# A minibinder against Giardia Rpb5b, side chain by side chain

This site on Rpb5b, an RNA polymerase II subunit from Giardia intestinalis, poses a problem of mixed chemistry. Carboxylates, exposed loop backbone and hydrophobic side chains lie close together, and a binder that covers them must make up for the water it strips from the polar groups.

Target sequence: MDSLALDHIARVHTVVLEMYRDRGYEMGPLEKQMGLSAEEVGRLIDDNVTNLRPLWFIITKGPVATAVVYSILPWVDASAAIGQYVDQEAVQKCLFVYFGGPAISCRSEHRVINDVEVDIHDFSQFLINPTKHRLVPKHTILSNTEKARVLAELRVTEAQIPLIQTSDPIMRWYDAKPGDLIRITRTSGSAGKHLYYRLCY

Starting minibinder, 85 residues: GLSEEEKEKIRKKLTEAMEKGDVEGIRELIKEYDDVEDKFEILRIIARIAGENPEKYPVKYLPKPFLEKTGLLEVVKQRLRNYFR

The predicted pose of the binder on its target:
């Protein structure tokens, strides 16, 4: 098995897990799968890159269960099997990561199968965790309770908060929704912390 | 690349071979094509046929033993190497 292919599969798996951890999903035993080596991935899939199913997982946040699936086949070819899988696992959402290179474009796609929302991504979109870039400050998505408290403390309305688009790479990482209040913590100089707020739209 | 006419012709041959469990016939069909993307297209067709009714066929058509016997495992590896360079 080409070690470069295994390295990419392992990297994507780690980045996807980091994304769900950052979104507040329950990691449980999946915490131990962050940082799997190419060798460890090779053992899990028995050096068979056509069967990435040993790396598939279900992850939950409250009432929402999300299946994460990896495929060397594009969605059109895999959709029947994925439909059966999401039905069996009774999930509400599915992340489908395609490892065949960009089919036509590198953009994400959205589908619904058996009432399950499926987000389709090319694998290259998960090669880098954008929140780990040293120039990217910490972003925190505030709960509705914390949002209300902050607006009251600042004595401002939502209309007075500078905006950030849902298309921003960090907003995509957190799956931020219109109306979410984002706290940005920037550490300046020797010791200072500065809090900035943006409203996602 | 394979035309839609060629794909349909391949699909008919694959359906017949898969119903009979003729793994060697599938291997020989794949060998008729030199281009790795054309061979991958054959894998896609096999996956669709098998996925429509996975219990219908006498052979399981995506596990590693099948892929090794037909040379499709190396096709997938080669294709992935092309994308990861």
């Amino acid at each position: 098995m080409d070690s470069l292919a295994l390295d990419h599969i392992a990297r994507v798996h780690t980045v996807v897990l980091e994304m769900y951890r950052d979104r507040g999903y329950e990691m449980g035993p999946l915490e131990k799968q962050m940082g799997l080596s190419a060798e460890e991935v090779g053992r899990l899939i028995d050096d068979n890159v056509t069967n990435l199913r040993p790396l598939w997982f279900i992850i939950t946040k409250g009432p929402v269960a999300t299946a994460v699936v990896y495929s060397i086949l594009p969605w059109v070819d895999a959709s029947a099997a994925i439909g059966q899988y999401v039905d069996q696992e009774a999930v509400q959402k599915c992340l489908f990561v395609y490892f065949g290179g960009p089919a036509i474009s590198c953009r994400s796609e959205h589908r619904v199968i058996n009432d399950v929302e499926v987000d389709i991504h090319d694998f290259s979109q998960f090669l880098i965790n954008p929140t780990k870039h040293r120039l990217v400050p910490k972003h925190t998505i505030l709960s509705n309770t914390e949002k209300a408290r902050v607006l009251a403390e600042l004595r401002v309305t939502e209309a007075q908060i500078p905006l950030i688009q849902t298309s921003d790479p960090i907003m995509r990482w957190y799956d931020a929704k219109p109306g979410d209040l984002i706290r940005i913590t920037r550490t300046s100089g020797s010791a200072g912390k500065h809090l900035y707020y943006r409203l996602c739209y | 690349g394979l035309s839609e006419e060629e794909k349909e012709k391949i699909r008919k041959k694959l359906t017949e071979a898969m119903e009979k469990g003729d793994v060697e016939g599938i291997r020989e069909l794949i060998k008729e094509y030199d281009d790795v993307e054309d061979k991958f297209e054959i894998l896609r067709i096999i996956a669709r046929i098998a996925g429509e009714n996975p219990e219908k066929y006498p052979v399981k058509y995506l596990p590693k033993p099948f892929l090794e016997k037909t040379g499709l495992l190396e096709v997938v590896k080669q294709r992935l190497r092309n994308y990861f360079r």

All structures and binding effects here are computed, and would need confirming by experiment.

At the start, the binder's helix 3 lies against target I72, L73, P74 and D77. Helix 4 meets the target loop from D46 to T50, and helix 5 runs from that loop to the target's G100 loop and N-terminal helix. Each step mutates the template, meaning the best design so far, and mutations are always in the binder.

## Helices 5 and 3

Step 1 is R79H, and what it does to predicted binding is improve it greatly. The arginine, on helix 5, hydrogen-bonds to the backbone of target G100, whereas histidine only grazes G100 and G101. Elsewhere, binder P65 comes to rest on target D47. These contacts do not readily explain so large a gain. H79 is carried forward.

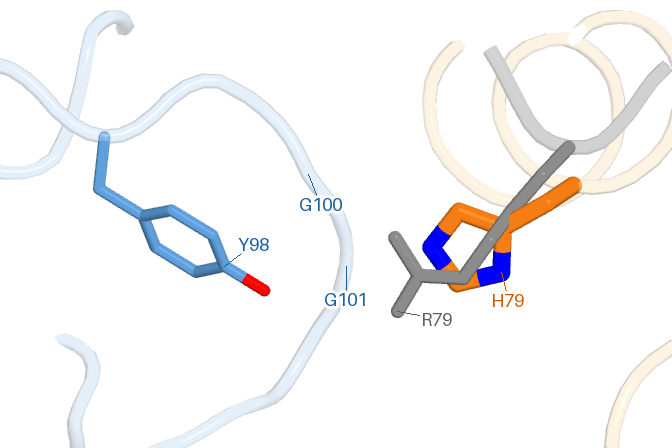
R79H beside target Y98, G100 and G101, with the old side chain gray, the new one orange and target residues blue. Throughout, dashed lines are the polar contacts of just the one model drawn; the text follows the consensus of the predictions, so the two can differ.

Step 2 pairs R44Q with K77R, and the model suggests that they severely hinder recognition. Q44 still lies against target P74 and D77, but the salt bridge to D77 becomes a hydrogen bond, and binder R48 stops packing there. Binder position 77 only brushes the target's N-terminus with either side chain. Lost charge pairing is the likelier cause, though neither mutation is tested alone.

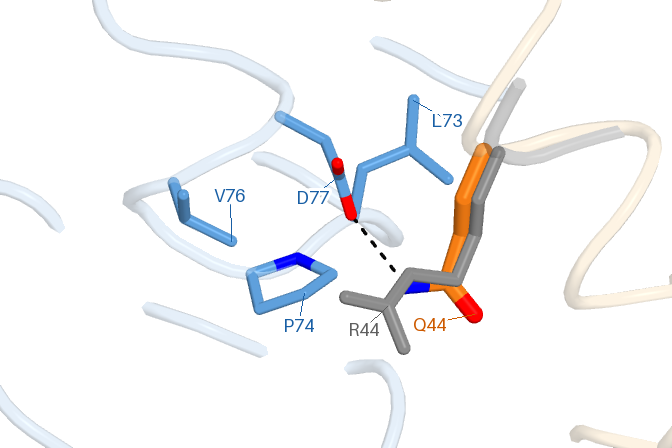
R44Q with target L73, P74, V76 and D77.

## Around the target's D46–T50 loop

With P63L, step 3, the complex is predicted to form more readily. The proline, in the loop before helix 4, touches target D47. Leucine reaches N48 as well, and the backbone of binder L62 gains a hydrogen bond to target T50. Removing the proline ring may let the loop settle closer. L63 joins the template.

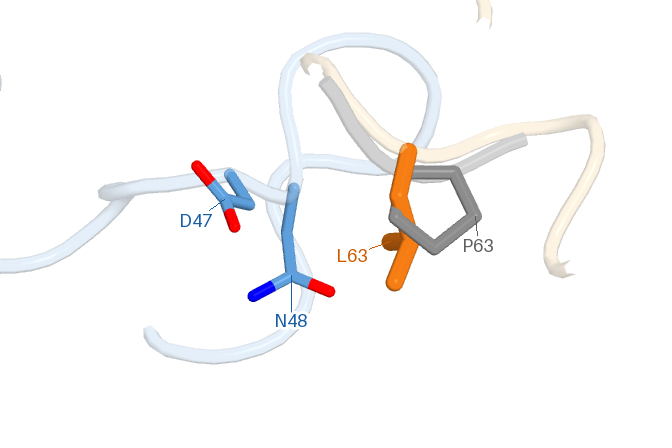
P63L with target D47 and N48.

Step 4, F40L with R81F, loses heavily to the template on predicted affinity. In the template, F40 rests on target I72 and R81 forms a salt bridge with target D2. The variant cannot be placed reliably, so there are no new contacts to read. Either the smaller hydrophobe or the missing charge could be responsible.

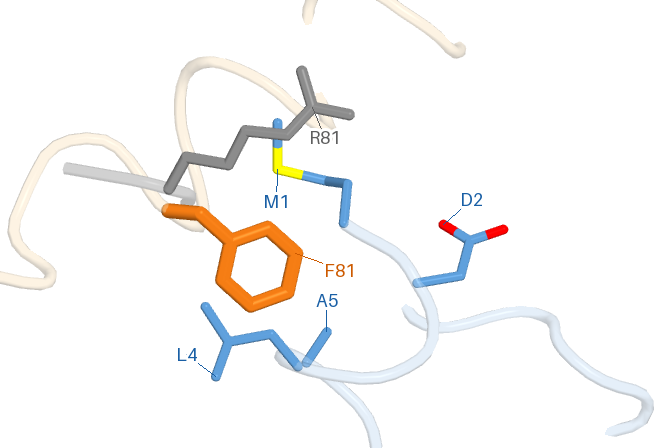
R81F with target M1, D2, L4 and A5.

Step 5 combines K64H and L67N, and computed binding trails the template's by a wide margin. K64 lies along target D47 and V49 and shares a main-chain hydrogen bond with D47, while L67 skims V49 and T50. Again the model finds no dependable arrangement. Together the mutations may unsettle helix 4 where it meets this loop.

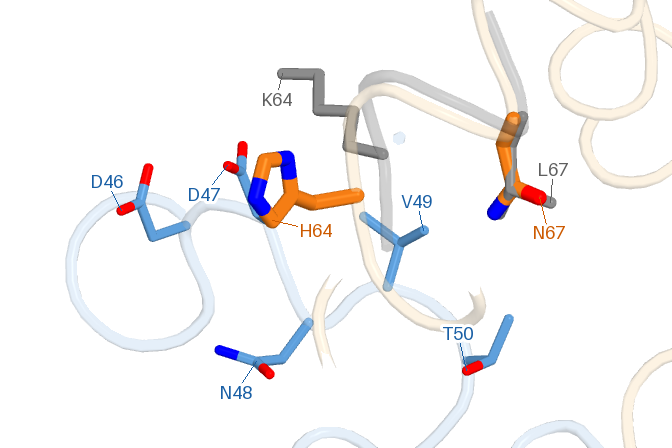
K64H and L67N, with the variant laid onto the earlier design's pose, beside target D46 through T50.

The thing to know about step 6, L73E, is that it sharply weakens the predicted interaction. The binder's L73, on helix 5, makes only glancing contact with target V49, yet the variant's placement becomes uncertain. A carboxylate may be unwelcome near target D46 and D47, or the leucine may support the binder's own fold.

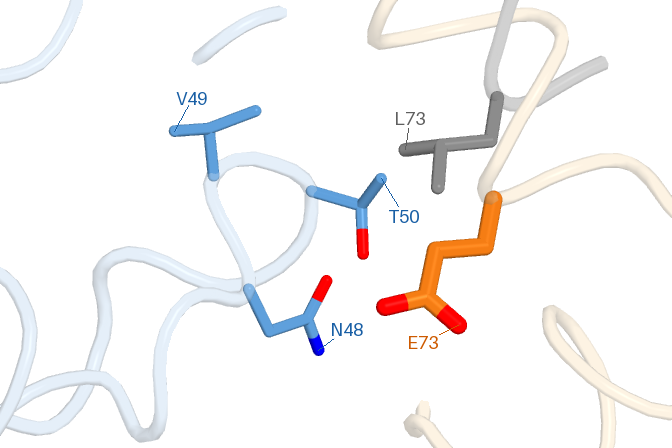
Binder mutation L73E with target N48, V49 and T50.

## The target's glycine loop and D77

Step 7 brings P58G and Y83R, and their predicted effect is to improve binding. Position 58 has no lasting target contact before or after. Y83 lies across target G100, G101 and P102, whereas arginine hydrogen-bonds to the backbone of F99 and G100, pairs with D122 and leans on F123. Binder L62 also gains packing against target T50, and L80 against F99.

A guanidinium group suits a spot where backbone carbonyls sit near a carboxylate, so R83 is the plausible contributor, although G58 may play a part. Both enter the template.

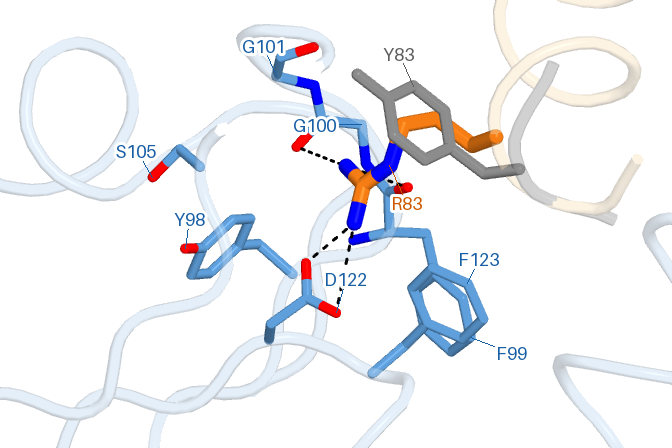
Y83R with target F99, G100, G101, D122 and F123.

For step 8, the model suggests that R48Q hinders recognition. R48, on helix 3, packs against target D77 and forms a salt bridge with it, while glutamine offers only a hydrogen bond. A neutral amide is probably a poorer partner for this carboxylate, and R48 stays.

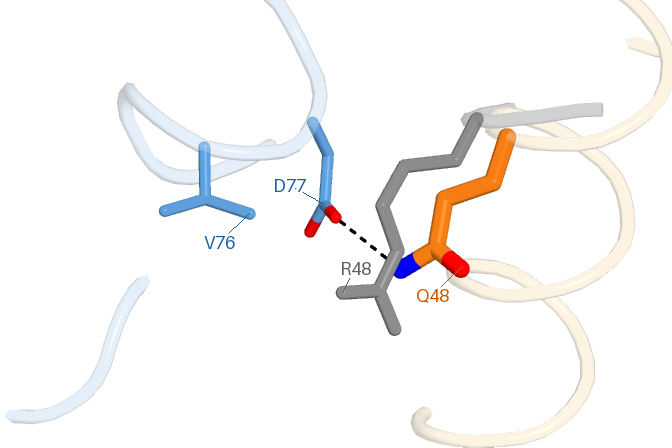
R48Q with target V76 and D77.

Upon H79R and R83Y, step 9, the complex is expected to form less readily. Both positions recover their starting residues and contacts. R79 bonds to the target's G100 backbone, replacing a histidine that by now fits against G100 and G101 and bonds to the latter. Y83 lies on the glycine loop without the backbone bonds or the D122 salt bridge. Since G58 remains, the result supports H79 and R83 as a pair.

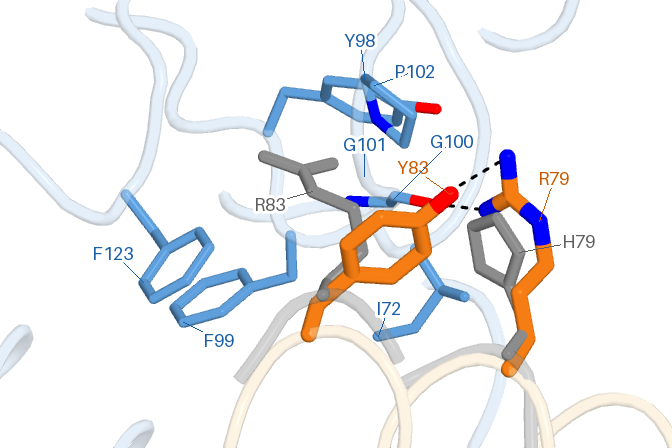
H79R and R83Y with target F99, G100, G101, P102 and F123.

Step 10, R48Y, loses to the template on modelled affinity. Tyrosine gives up the salt bridge and scarcely reaches target V76 and D77. Aromatic bulk appears to be no substitute for positive charge here.

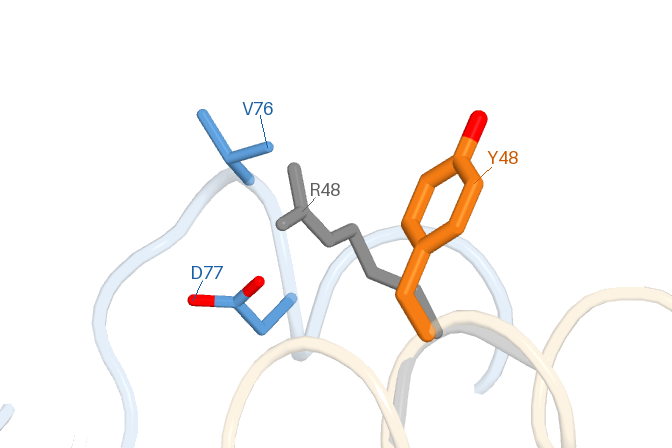
R48Y with target V76 and D77.

In step 11, R83M, predicted binding falls short of the template's. Methionine lies against target G100 and G101, but its side chain can neither donate hydrogen bonds to the backbone nor pair with D122. This mutation isolates position 83, and suggests that arginine's polar head matters beyond the packing that a long chain provides.

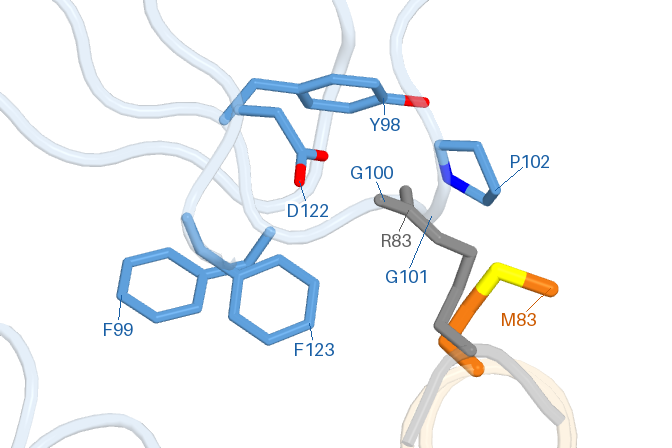
R83M with target F99, G100, G101, D122 and F123.

## Hydrophobic and acidic patches

Step 12, F84N, greatly weakens the computed interaction. F84, near the end of helix 5, nestles among target L4, A5, H8, F99 and F123. Asparagine keeps only L4 and H8, and is probably too small and too polar for this largely hydrophobic patch.

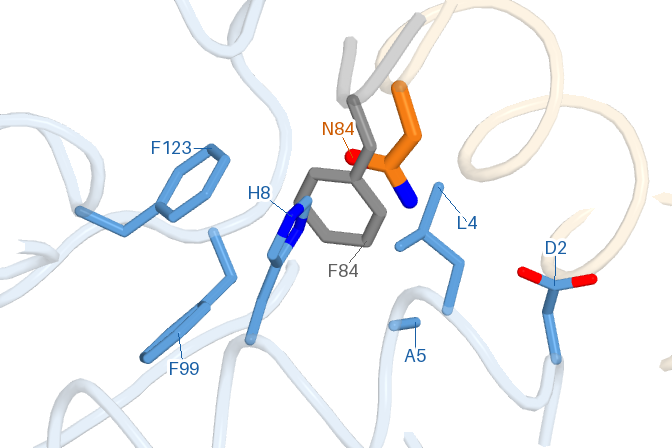
F84N with target L4, A5, H8, F99 and F123.

What R48D does in step 13 is reduce predicted binding steeply. The salt bridge to target D77 goes, aspartate holds no stable contact, and binder L43 comes away from target L73. The variants at position 48 fit an electrostatic reading: neutral glutamine and tyrosine forfeit an attraction, and aspartate probably adds repulsion.

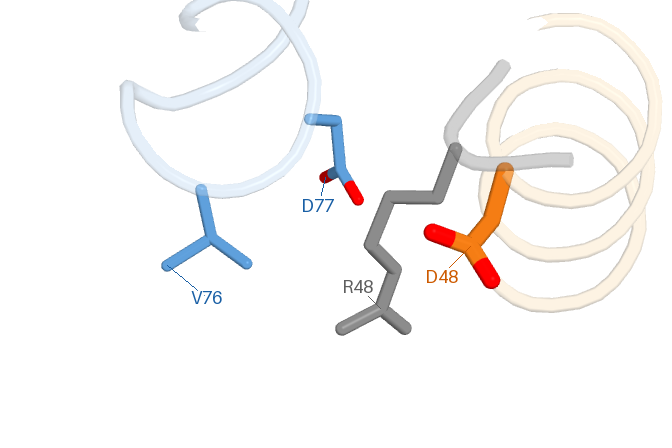
R48D with target V76 and D77.

Step 14 joins L63I and F84M, which the model suggests leave recognition about the same. I63 touches target D47 where L63 touches N48, and methionine reaches all the target residues that F84 does. Set beside asparagine, this suggests that position 84 needs hydrophobic bulk more than aromaticity, although the two mutations could be offsetting each other. The template is unchanged.

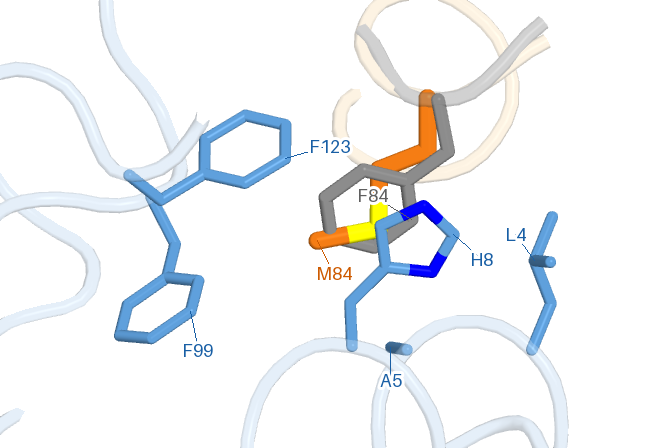
F84M with target L4, A5, H8, F99 and F123.

## Helix 4 and the loop before it

With P65K, step 15, the complex is predicted to form far less readily. Proline sits against target D47, but lysine finds no steady partner despite the nearby acids. The main-chain bond from binder K64 to D47 also goes, as does packing by L62 and L63, and new contacts with target N48 and T50 apparently fail to compensate. Proline's rigidity may hold this segment in register.

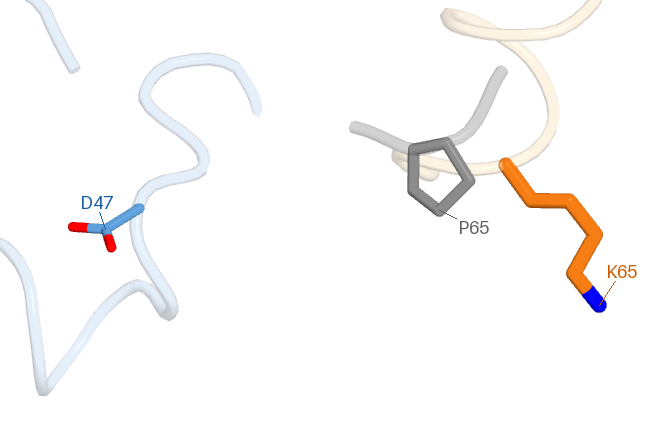
P65K with target D47.

Step 16, L62A with R83Y, loses badly on predicted affinity. L62 both packs against target T50 and makes a backbone hydrogen bond to it, whereas alanine merely grazes N48, T50 and N51. Tyrosine again trades arginine's polar network for contact with the glycine loop. The loss exceeds that of step 9, which also includes R83Y, hinting at a role for L62 without isolating it.

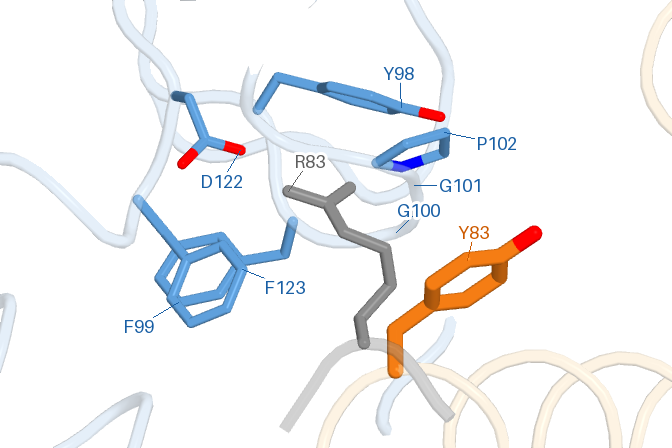
R83Y with target F99, G100, G101, P102, D122 and F123.

## Helix 3 at target I72 and L73

In step 17, F40V, modelled binding trails that of the template. The phenylalanine ring covers target I72 and L73, while valine makes no persistent contact. Valine is hydrophobic too, so the likely shortcoming is reach.

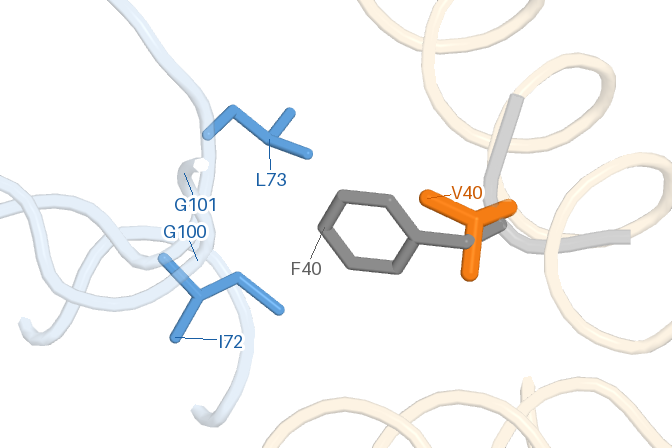
F40V with target I72, L73, G100 and G101.

Step 18, L43N, weakens the predicted interaction a great deal. Leucine rests on target L73, and asparagine only skims I72 and L73. Binder F40 also loses its contact with target L73, and L62 lets go of T50, while K64 gains contacts with D46 and N48. A polar residue here seems to shift the seating of the binder well beyond helix 3.

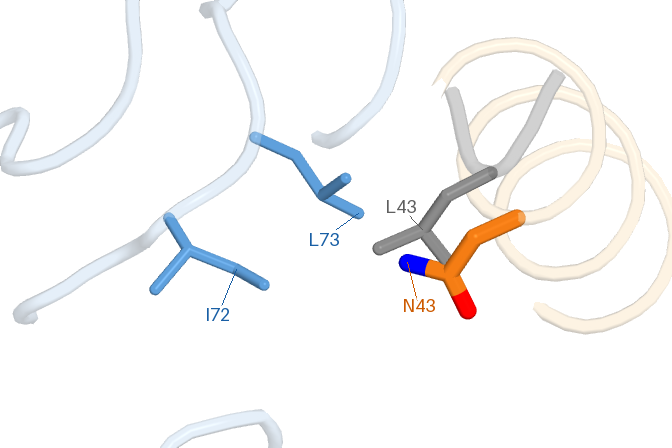
L43N with target I72 and L73.

## The whole interface

The best design is the template from step 7, carrying P58G, P63L, R79H and Y83R. It is predicted to bind far better than the starting design, and its interface is modelled with confidence.

Final sequence: GLSEEEKEKIRKKLTEAMEKGDVEGIRELIKEYDDVEDKFEILRIIARIAGENPEKYGVKYLLKPFLEKTGLLEVVKQHLRNRFR

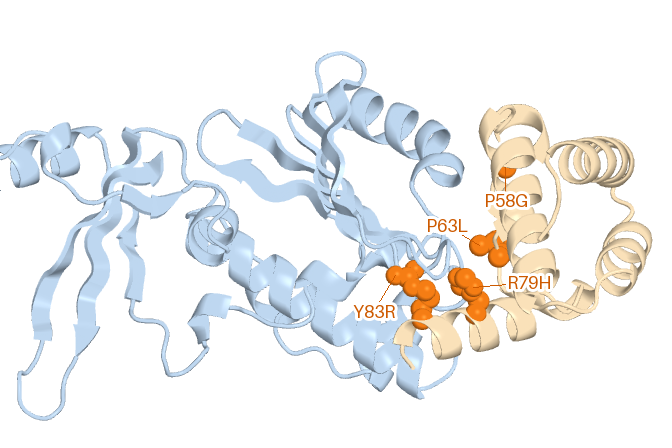
The final complex, with the target pale blue, the binder pale orange and the side chains that differ from the start as orange spheres.

The predictions favor arginines facing the target's aspartates: binder R48 at D77, R83 at D122 and the nearby backbone, and, on evidence from paired mutations only, R44 at D77 and R81 at D2. They also favor sizeable hydrophobes, with F40 and L43 over target I72 and L73, and phenylalanine or perhaps methionine at position 84, between the target's N-terminal helix and its F99 and F123.

Along the target's loops, fit appears to count for more than charge. Histidine is preferred to arginine at binder position 79, while L63 and P65, probably helped by L62 and K64, suit the stretch from target D47 to T50. The changes to avoid are removing or reversing the charge opposite target D77, shortening the hydrophobic anchors or making them polar, exchanging P65 for lysine, and placing an acid at binder position 73.